Engineer: The target is a DUF2249 domain-containing protein from Vibrio tapetis: MDLQQVTSLDVSELEPPQPMQLITAALQKLAIGEVVSVKHRRIPFPLFDMLAGRFDYFCDEITSSHYQIYFWQLKDSKAKALAEHLSLNSRSKDQRDLEKLDLEKLALKKLGNHKSSSEHDK

The starting binder is a nanobody: QVQLQESGGGLVQAGSSLRLACAATGSTFSSYNMGWYRQAPGKQRGMVAIISAYGTPLYADSVKGRFTISRDNAKNTVYLQMNSLKPEDTATYYCHAEPYDDEMRREPPPDYWGQGTQVTVSS

Predicted complex (target, then binder):
């Protein structure tokens, strides 16, 4: 993992206004070729409205309460490609994790050791 | 309370275009973020595109460059222009409205959903 090119934040459990403050602080330090990667519990539209025309970004919805957002400098093709790679890698891992959980539930049911199921998004 | 009605879905060939529309009634449209979500059989509903109350769009990476979201506040309508359609775009498309959230509260405000319109893209 190239940690020099990616700043990762998890603001999903933080109270307002901390998510906005931390993200904006990270963006102020963002250099060409770098990405800010953010885990958030909601889509931060006030931030997107403030950043319109200043940064590029996209947002992956993992669940209805979990979002992965990537930010980079305008017209920075290298950072954009890095963000797209991070996004694809993250989504593939989440799908594998869900498939693994389903297989574990099936195995436990056949053994009769445990009947609990994990609630998926809650 | 907001009521949403989608239109414009249908069956098209891959590479074609469609334009979805969602008309809103019952509340102040201009103070809402408006969006489109989609759900294919056996999959979770996922974000496609949202346009903020101030007109800033947000796209899922899988549709960026092919889909364009827009809004007409005078007509209380949000649109999704879908170009270069692929079979993987096949889904029920749902219109979504949420009040603009300034993020000063811990919990997001409640949202509203349309009934959905089917888009089917054949190869």
């Amino acid at each position: 993992m190239d940690l020099q090119q990616v700043t990762s934040l998890d603001v999903s459990e933080l109270e307002p206004p901390q998510p906005m403050q931390l993200i904006t602080a990270a963006l102020q330090k963002l250099a060409i070729g770098e990405v800010v990667s953010v885990k958030h519990r909601r889509i931060p539209f006030p931030l997107f409205d403030m950043l319109a025309g200043r940064f590029d970004y996209f947002c992956d919805e993992i669940t209805s309460s979990h979002y992965q957002i990537y930010f980079w400098q305008l017209k920075d093709s290298k950072a954009k490609a890095l963000a797209e790679h991070l996004s694809l890698n993250s989504r593939s891992k989440d799908q594998r994790d869900l498939e693994k959980l389903d297989l574990e539930k099936l195995a436990l049911k056949k053994l009769g050791n445990h009947k609990s199921s994990s609630e998926h998004d809650k | 309370q907001v009521q949403l009605q989608e239109s414009g879905g249908g069956l098209v060939q891959a590479g074609s275009s469609l334009r979805l529309a969602c008309a809103a009634t019952g509340s102040t449209f201009s103070s809402y973020n408006m969006g489109w979500y989609r759900q294919a059989p056996g999959k979770q509903r996922g974000m496609v595109a949202i346009i903020s109350a101030y007109g800033t769009p947000l796209y899922a990476d899988s549709v960026k460059g092919r889909f364009t979201i827009s809004r007409d506040n005078a007509k209380n309508t949000v649109y999704l222009q879908m170009n270069s359609l692929k079979p993987e775009d096949t889904a029920t498309y749902y219109c979504h409205a949420e009040p603009y959230d300034d993020e000063m509260r811990r919990e997001p405000p409640p949202d509203y959903w349309g009934q959905g319109t089917q888009v089917t893209v054949s190869s």

How does it sit?

Analyst: Binding changes and structures alike are a computer model's predictions, not observations. With each chain numbered sequentially, the binder's Asn33, Ile50, Ser52 and Leu58 surround the target's Phe45. Its Ser52, Thr56 and Tyr100 hydrogen-bond to the target's Asp49, while CDR3 forms salt bridges with the target's Arg42 and Glu15.

Engineer: Take leucine in place of Ile50, arginine in place of Pro57 and isoleucine in place of Leu58. Ile50 rests on the target's Phe45, Pro57 grazes its Tyr57, and Leu58 meets its Ile43, Phe45, Phe48, Tyr57 and Cys59. Would these mutations change binding?

Analyst: Yes, predicted binding is stronger, making this the working design. Leu50 keeps the target's Phe45, Ile58 narrows to its Phe45 and Phe48, and Arg57 finds no lasting partner. The binder's Arg106 loses a backbone hydrogen bond to the target's Arg42. The reshaped hydrocarbon side chains may fit the aromatic rings better, but no single mutation can take the credit.

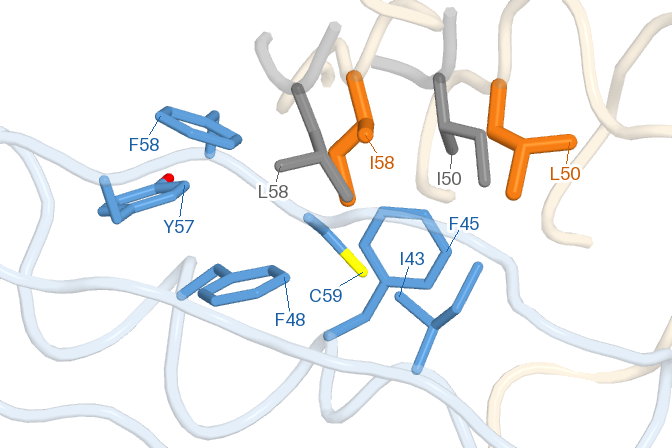
Isoleucine in place of Leu58 and leucine in place of Ile50 near the target's Phe45 and Phe48, with old side chains gray, new ones orange and target residues blue. Each close-up shows one of several predicted models, with close polar atoms joined by dashes; the text counts only contacts that most of the models share.

Engineer: Asn33 lies against the target's Phe45, and Asp111 has no steady contact. Do tryptophan in place of Asn33 and glutamine in place of Asp111 affect binding?

Analyst: Yes, they greatly weaken predicted binding, and no reliable pose emerges. Position 33 may need a small, neutral side chain, though either mutation could be responsible.

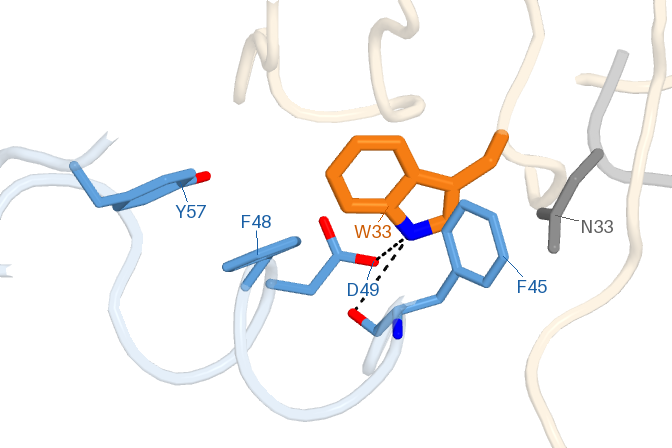
Tryptophan in place of Asn33, with the target's Phe45, Phe48 and Asp49.

Engineer: Tyr100 touches the target's Pro46 and hydrogen-bonds to its Asp49, while Asp101 pairs with its Arg42. Can tryptophan in place of Tyr100 and glutamate in place of Asp101 beat the working design?

Analyst: No, the design is predicted to fall short. Both replacements keep those interactions, and the binder's Thr56 gains the target's Phe48, so the contacts don't explain the decline.

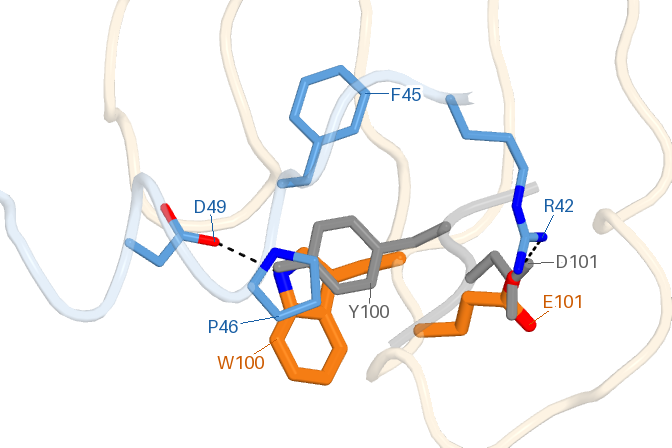
Tryptophan in place of Tyr100 and glutamate in place of Asp101, by the target's Arg42, Pro46 and Asp49.

Engineer: Consider tryptophan in place of Tyr54, arginine in place of Asp101 and lysine in place of Arg105. Tyr54 leans on the target's Asp49, and the other two hold its Arg42, by salt bridge and backbone hydrogen bond respectively. Would binding differ?

Analyst: Yes, it is predicted to be far weaker, with the placement uncertain. Arg101 would put a positive charge beside the target's Arg42, a plausible but unisolated cause.

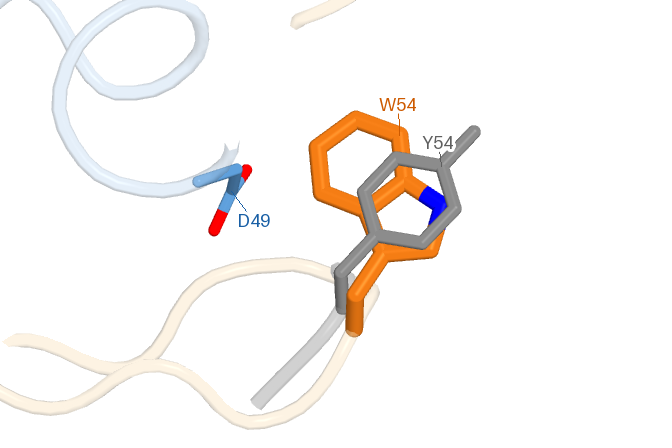
Tryptophan in place of Tyr54, overlaid on the earlier pose by the target's Asp49.

Engineer: Asn33 and Ile58 share the target's Phe45, and Ile58 also reaches its Phe48. Do tryptophan in place of Asn33 and leucine in place of Ile58 do anything?

Analyst: Yes, modelled binding drops sharply, leaving no dependable pose. The starting design accommodates Leu58, so suspicion leans toward the tryptophan.

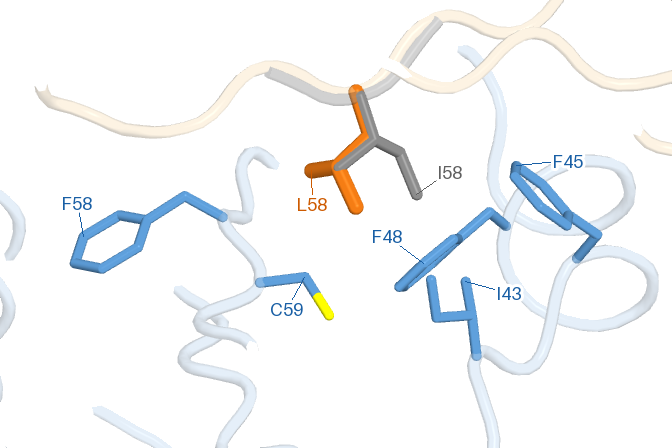
Leucine in place of Ile58, overlaid on the earlier pose by the target's Phe45 and Phe48.

Engineer: Can aspartate in place of Asn33, at the target's Phe45, and tryptophan in place of Tyr100, at its Pro46 and Asp49, out-bind the working design?

Analyst: No, the prediction falls far short, and the pose is unresolved. Trp100 retained a pose earlier, so the likelier problem is burying aspartate's charge against an aromatic ring.

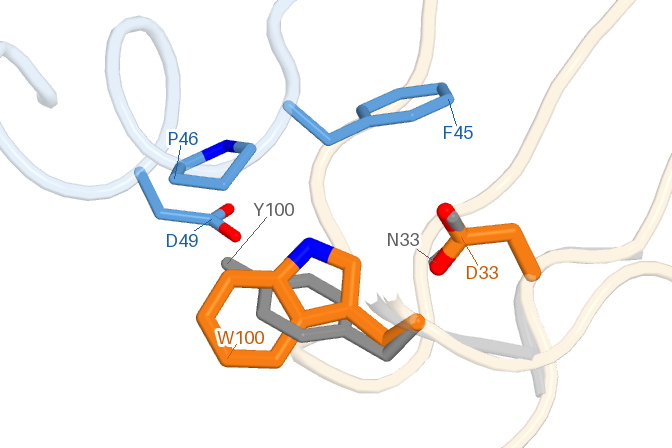
Tryptophan in place of Tyr100 and aspartate in place of Asn33, overlaid on the earlier pose by the target's Phe45, Pro46 and Asp49.

Engineer: At those same contacts, would tyrosine in place of Asn33 and phenylalanine in place of Tyr100 make a difference?

Analyst: Yes, expected binding is much weaker, without a trustworthy pose. Tyrosine may crowd position 33, and phenylalanine lacks the hydroxyl to bond with the target's Asp49.

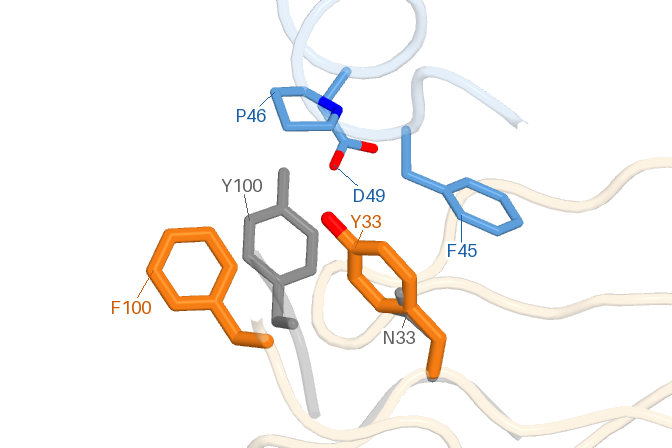
Tyrosine in place of Asn33 and phenylalanine in place of Tyr100, overlaid on the earlier pose by the target's Phe45 and Asp49.

Engineer: In the working design, Tyr59 only brushes the target's Cys59, and Glu103 its Pro16. Do phenylalanine in place of Tyr59 and lysine in place of Glu103 matter?

Analyst: Yes, computed binding weakens greatly, and no clear pose remains. Such faint contacts don't explain it, although reversing a charge could disturb CDR3.

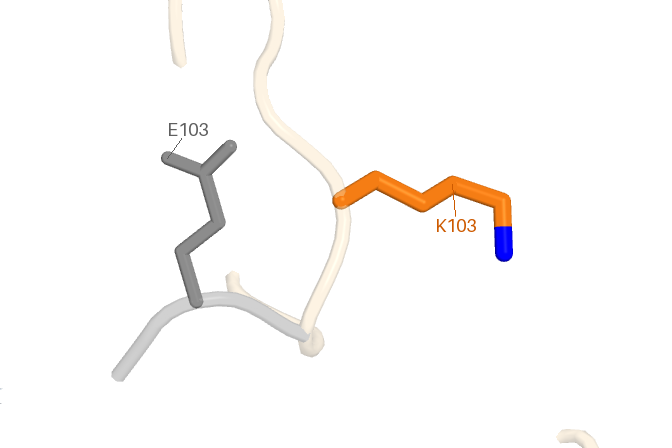
Lysine in place of Glu103, overlaid on the earlier pose, with no target residue close enough to draw.

Engineer: Ile58 sits on the target's Phe45 and Phe48. Arg106 forms a salt bridge with its Glu15 and a backbone hydrogen bond with its Arg41, despite their like charges. Can phenylalanine in place of Ile58 and serine in place of Arg106 do better?

Analyst: No, predicted binding is far poorer, and the placement is doubtful. Serine cannot form that salt bridge, and another ring may overfill the hydrophobic patch.

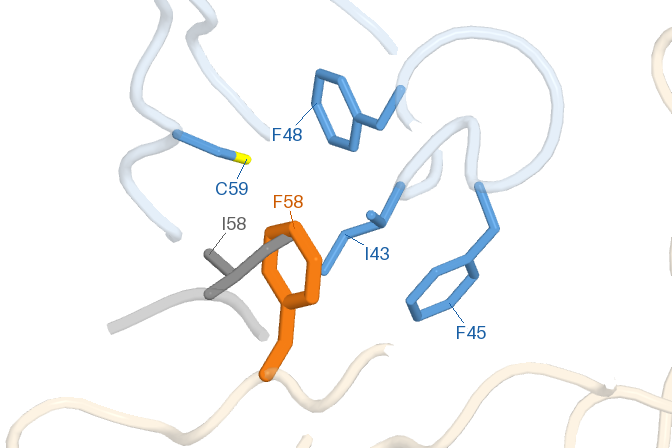
Phenylalanine in place of Ile58, near the target's Ile43, Phe45 and Phe48.

Engineer: Take phenylalanine in place of Asn33, methionine in place of Asp101 and serine in place of Asp111. The first two sites meet the target's Phe45 and Arg42 respectively, and the third nothing steadily. Would binding shift?

Analyst: Yes, it is predicted to be much weaker, with no settled pose. Bulk at position 33 and the loss of Asp101's charge could both contribute.

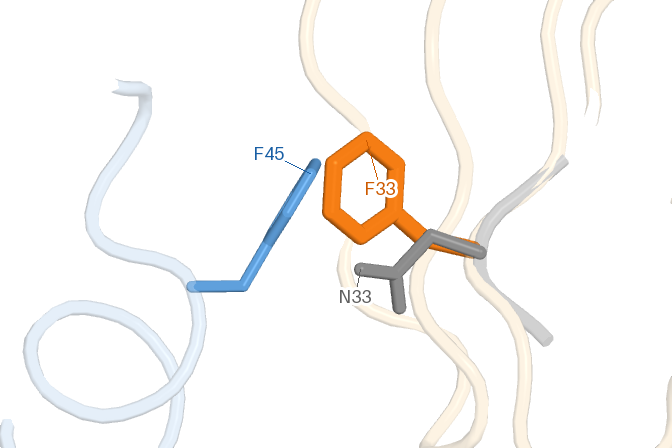
Phenylalanine in place of Asn33, overlaid on the earlier pose by the target's Phe45.

Engineer: Do leucine in place of Ile58, on the target's Phe45 and Phe48, and serine in place of the unpartnered Asp111 alter binding?

Analyst: Yes, modelled binding falls steeply, and the pose is unreliable. The contacts offer little explanation, but this loss occurs with Asn33 intact, so Leu58 may not be harmless in this background.

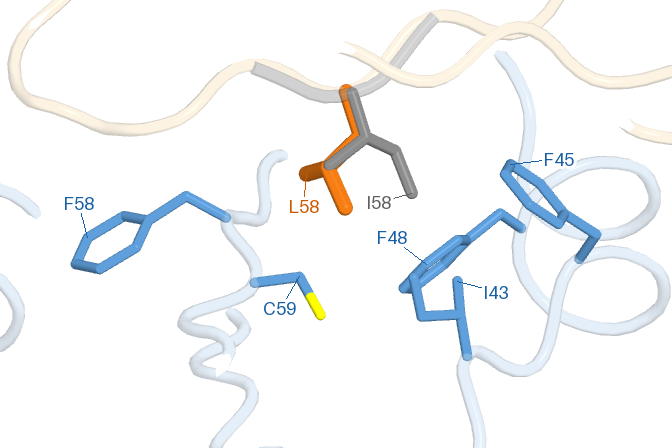
Leucine in place of Ile58, overlaid on the earlier pose by the target's Ile43, Phe45 and Phe48.

Engineer: Thr56 hydrogen-bonds to the target's Asp49, and Asp111 still lacks a partner. Can glutamine in place of Thr56 and glycine in place of Asp111 out-bind the working design?

Analyst: Yes, they are predicted to, and this becomes the working design. Gln56 lies against the target's Phe48, Asp49 and Ala52 and hydrogen-bonds to its Tyr57, while Gly111 makes no steady contact. The binder's Ile58 gains the target's Cys59, Asp61 reaches its Arg91, and Glu98 pairs with its Arg42. Glutamine's reach may help, or glycine may let CDR3 settle differently.

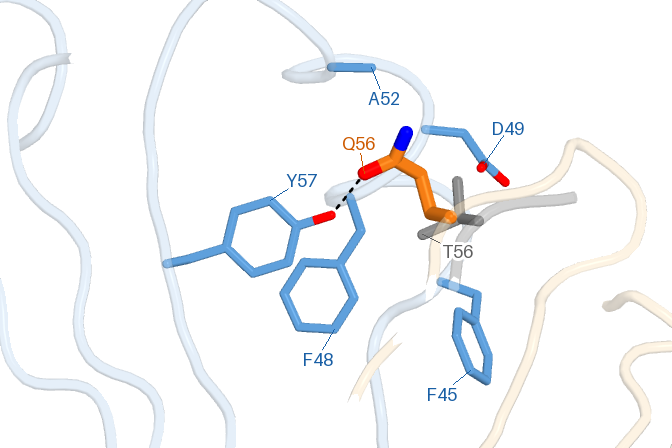
Glutamine in place of Thr56, with the target's Phe48, Asp49, Ala52 and Tyr57.

Engineer: Tyr59 skims the target's Cys59, and Pro108 rests on its Arg42. Would histidine in place of Tyr59 and threonine in place of Pro108 change binding?

Analyst: Yes, it is predicted to be far weaker, with no convincing pose. Proline's rigidity may support CDR3, though both designs that replace Tyr59 fare badly.

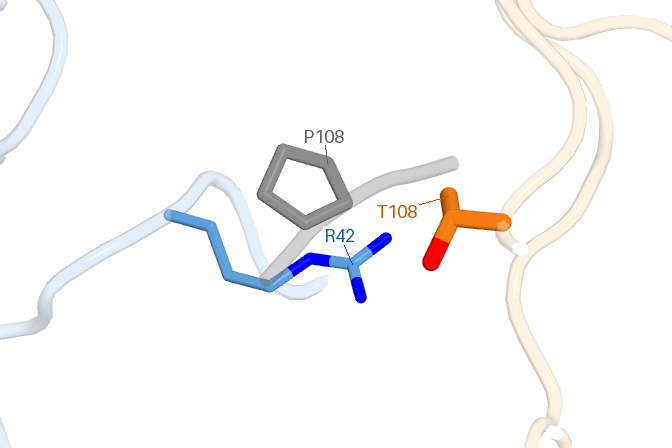
Threonine in place of Pro108, overlaid on the earlier pose by the target's Arg42.

Engineer: Consider serine in place of Leu50, isoleucine in place of Ser52 and phenylalanine in place of Tyr100. All three current residues touch the target's Phe45, the latter two hydrogen-bond to its Asp49, and Tyr100 also meets its Pro46. Any effect?

Analyst: Yes, computed binding weakens greatly, and the pose becomes uncertain. Removing hydroxyls from the target's Asp49 while thinning the hydrophobic cover on its Phe45 probably undermines both anchors.

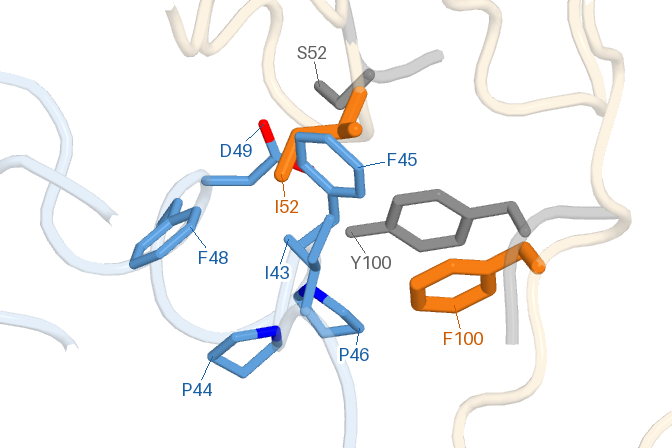
Isoleucine in place of Ser52 and phenylalanine in place of Tyr100, overlaid on the earlier pose by the target's Phe45, Pro46 and Asp49.

Engineer: Ser52 touches the target's Phe45 and bonds to its Asp49, while Gln56 spans its Phe48, Asp49, Ala52 and Tyr57. Can threonine in place of Ser52 and threonine in place of Gln56 beat the working design?

Analyst: Yes, predicted binding improves, and both are kept. Each threonine hydrogen-bonds to the target's Asp49 and packs against it, with Thr52 also on its Phe45 and Thr56 on its Phe48. The binder's Met47 and Tyr59 engage the target's Cys59, and Leu50 gains its Ile43, although the gains that came with Gln56 at binder positions 58, 61 and 98 recede. Threonine probably suits this spot by offering a methyl for packing alongside the hydroxyl.

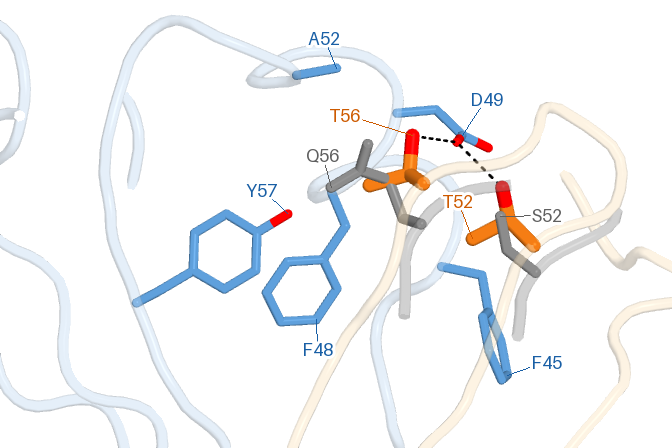
Threonine in place of both Gln56 and Ser52, by the target's Phe45, Phe48 and Asp49.

Engineer: Which design is best overall?

Analyst: This last one: QVQLQESGGGLVQAGSSLRLACAATGSTFSSYNMGWYRQAPGKQRGMVALITAYGTRIYADSVKGRFTISRDNAKNTVYLQMNSLKPEDTATYYCHAEPYDDEMRREPPPGYWGQGTQVTVSS

It carries Leu50, Thr52, Arg57, Ile58 and Gly111, with position 56 back to threonine. Its modelled interface is confident, and predicted binding is far stronger than at the start.

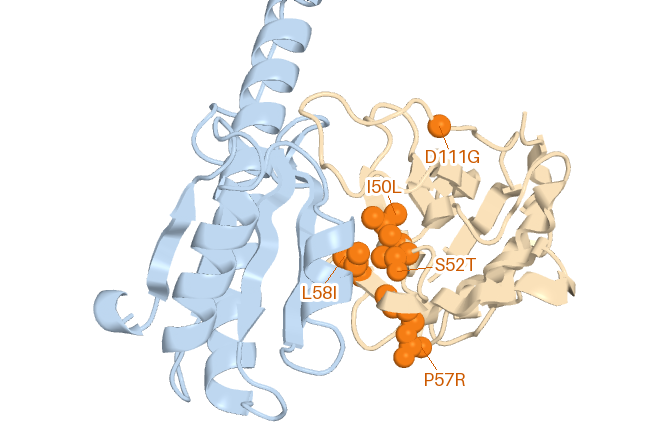
The final complex, target pale blue and binder pale orange, with side chains that differ from the start as orange spheres.

Engineer: So what does this target want?

Analyst: The predictions favor aliphatic side chains at binder positions 50 and 58 over the target's Ile43, Phe45 and Phe48, with small, neutral Asn33 alongside. They favor hydroxyls from Thr52, Thr56 and Tyr100 around the target's Asp49. At the edges, the binder's Asp101 complements the target's Arg42, Arg106 its Glu13 and Glu15, Asp61 its Arg91, and Lys64 its Asp56.

They disfavor bulk or charge at position 33, losing those hydroxyls, stripping or reversing CDR3's charges at 101, 103 and 106, and replacing Tyr59 or Pro108. Since every design combines mutations, these single-position preferences remain inferences.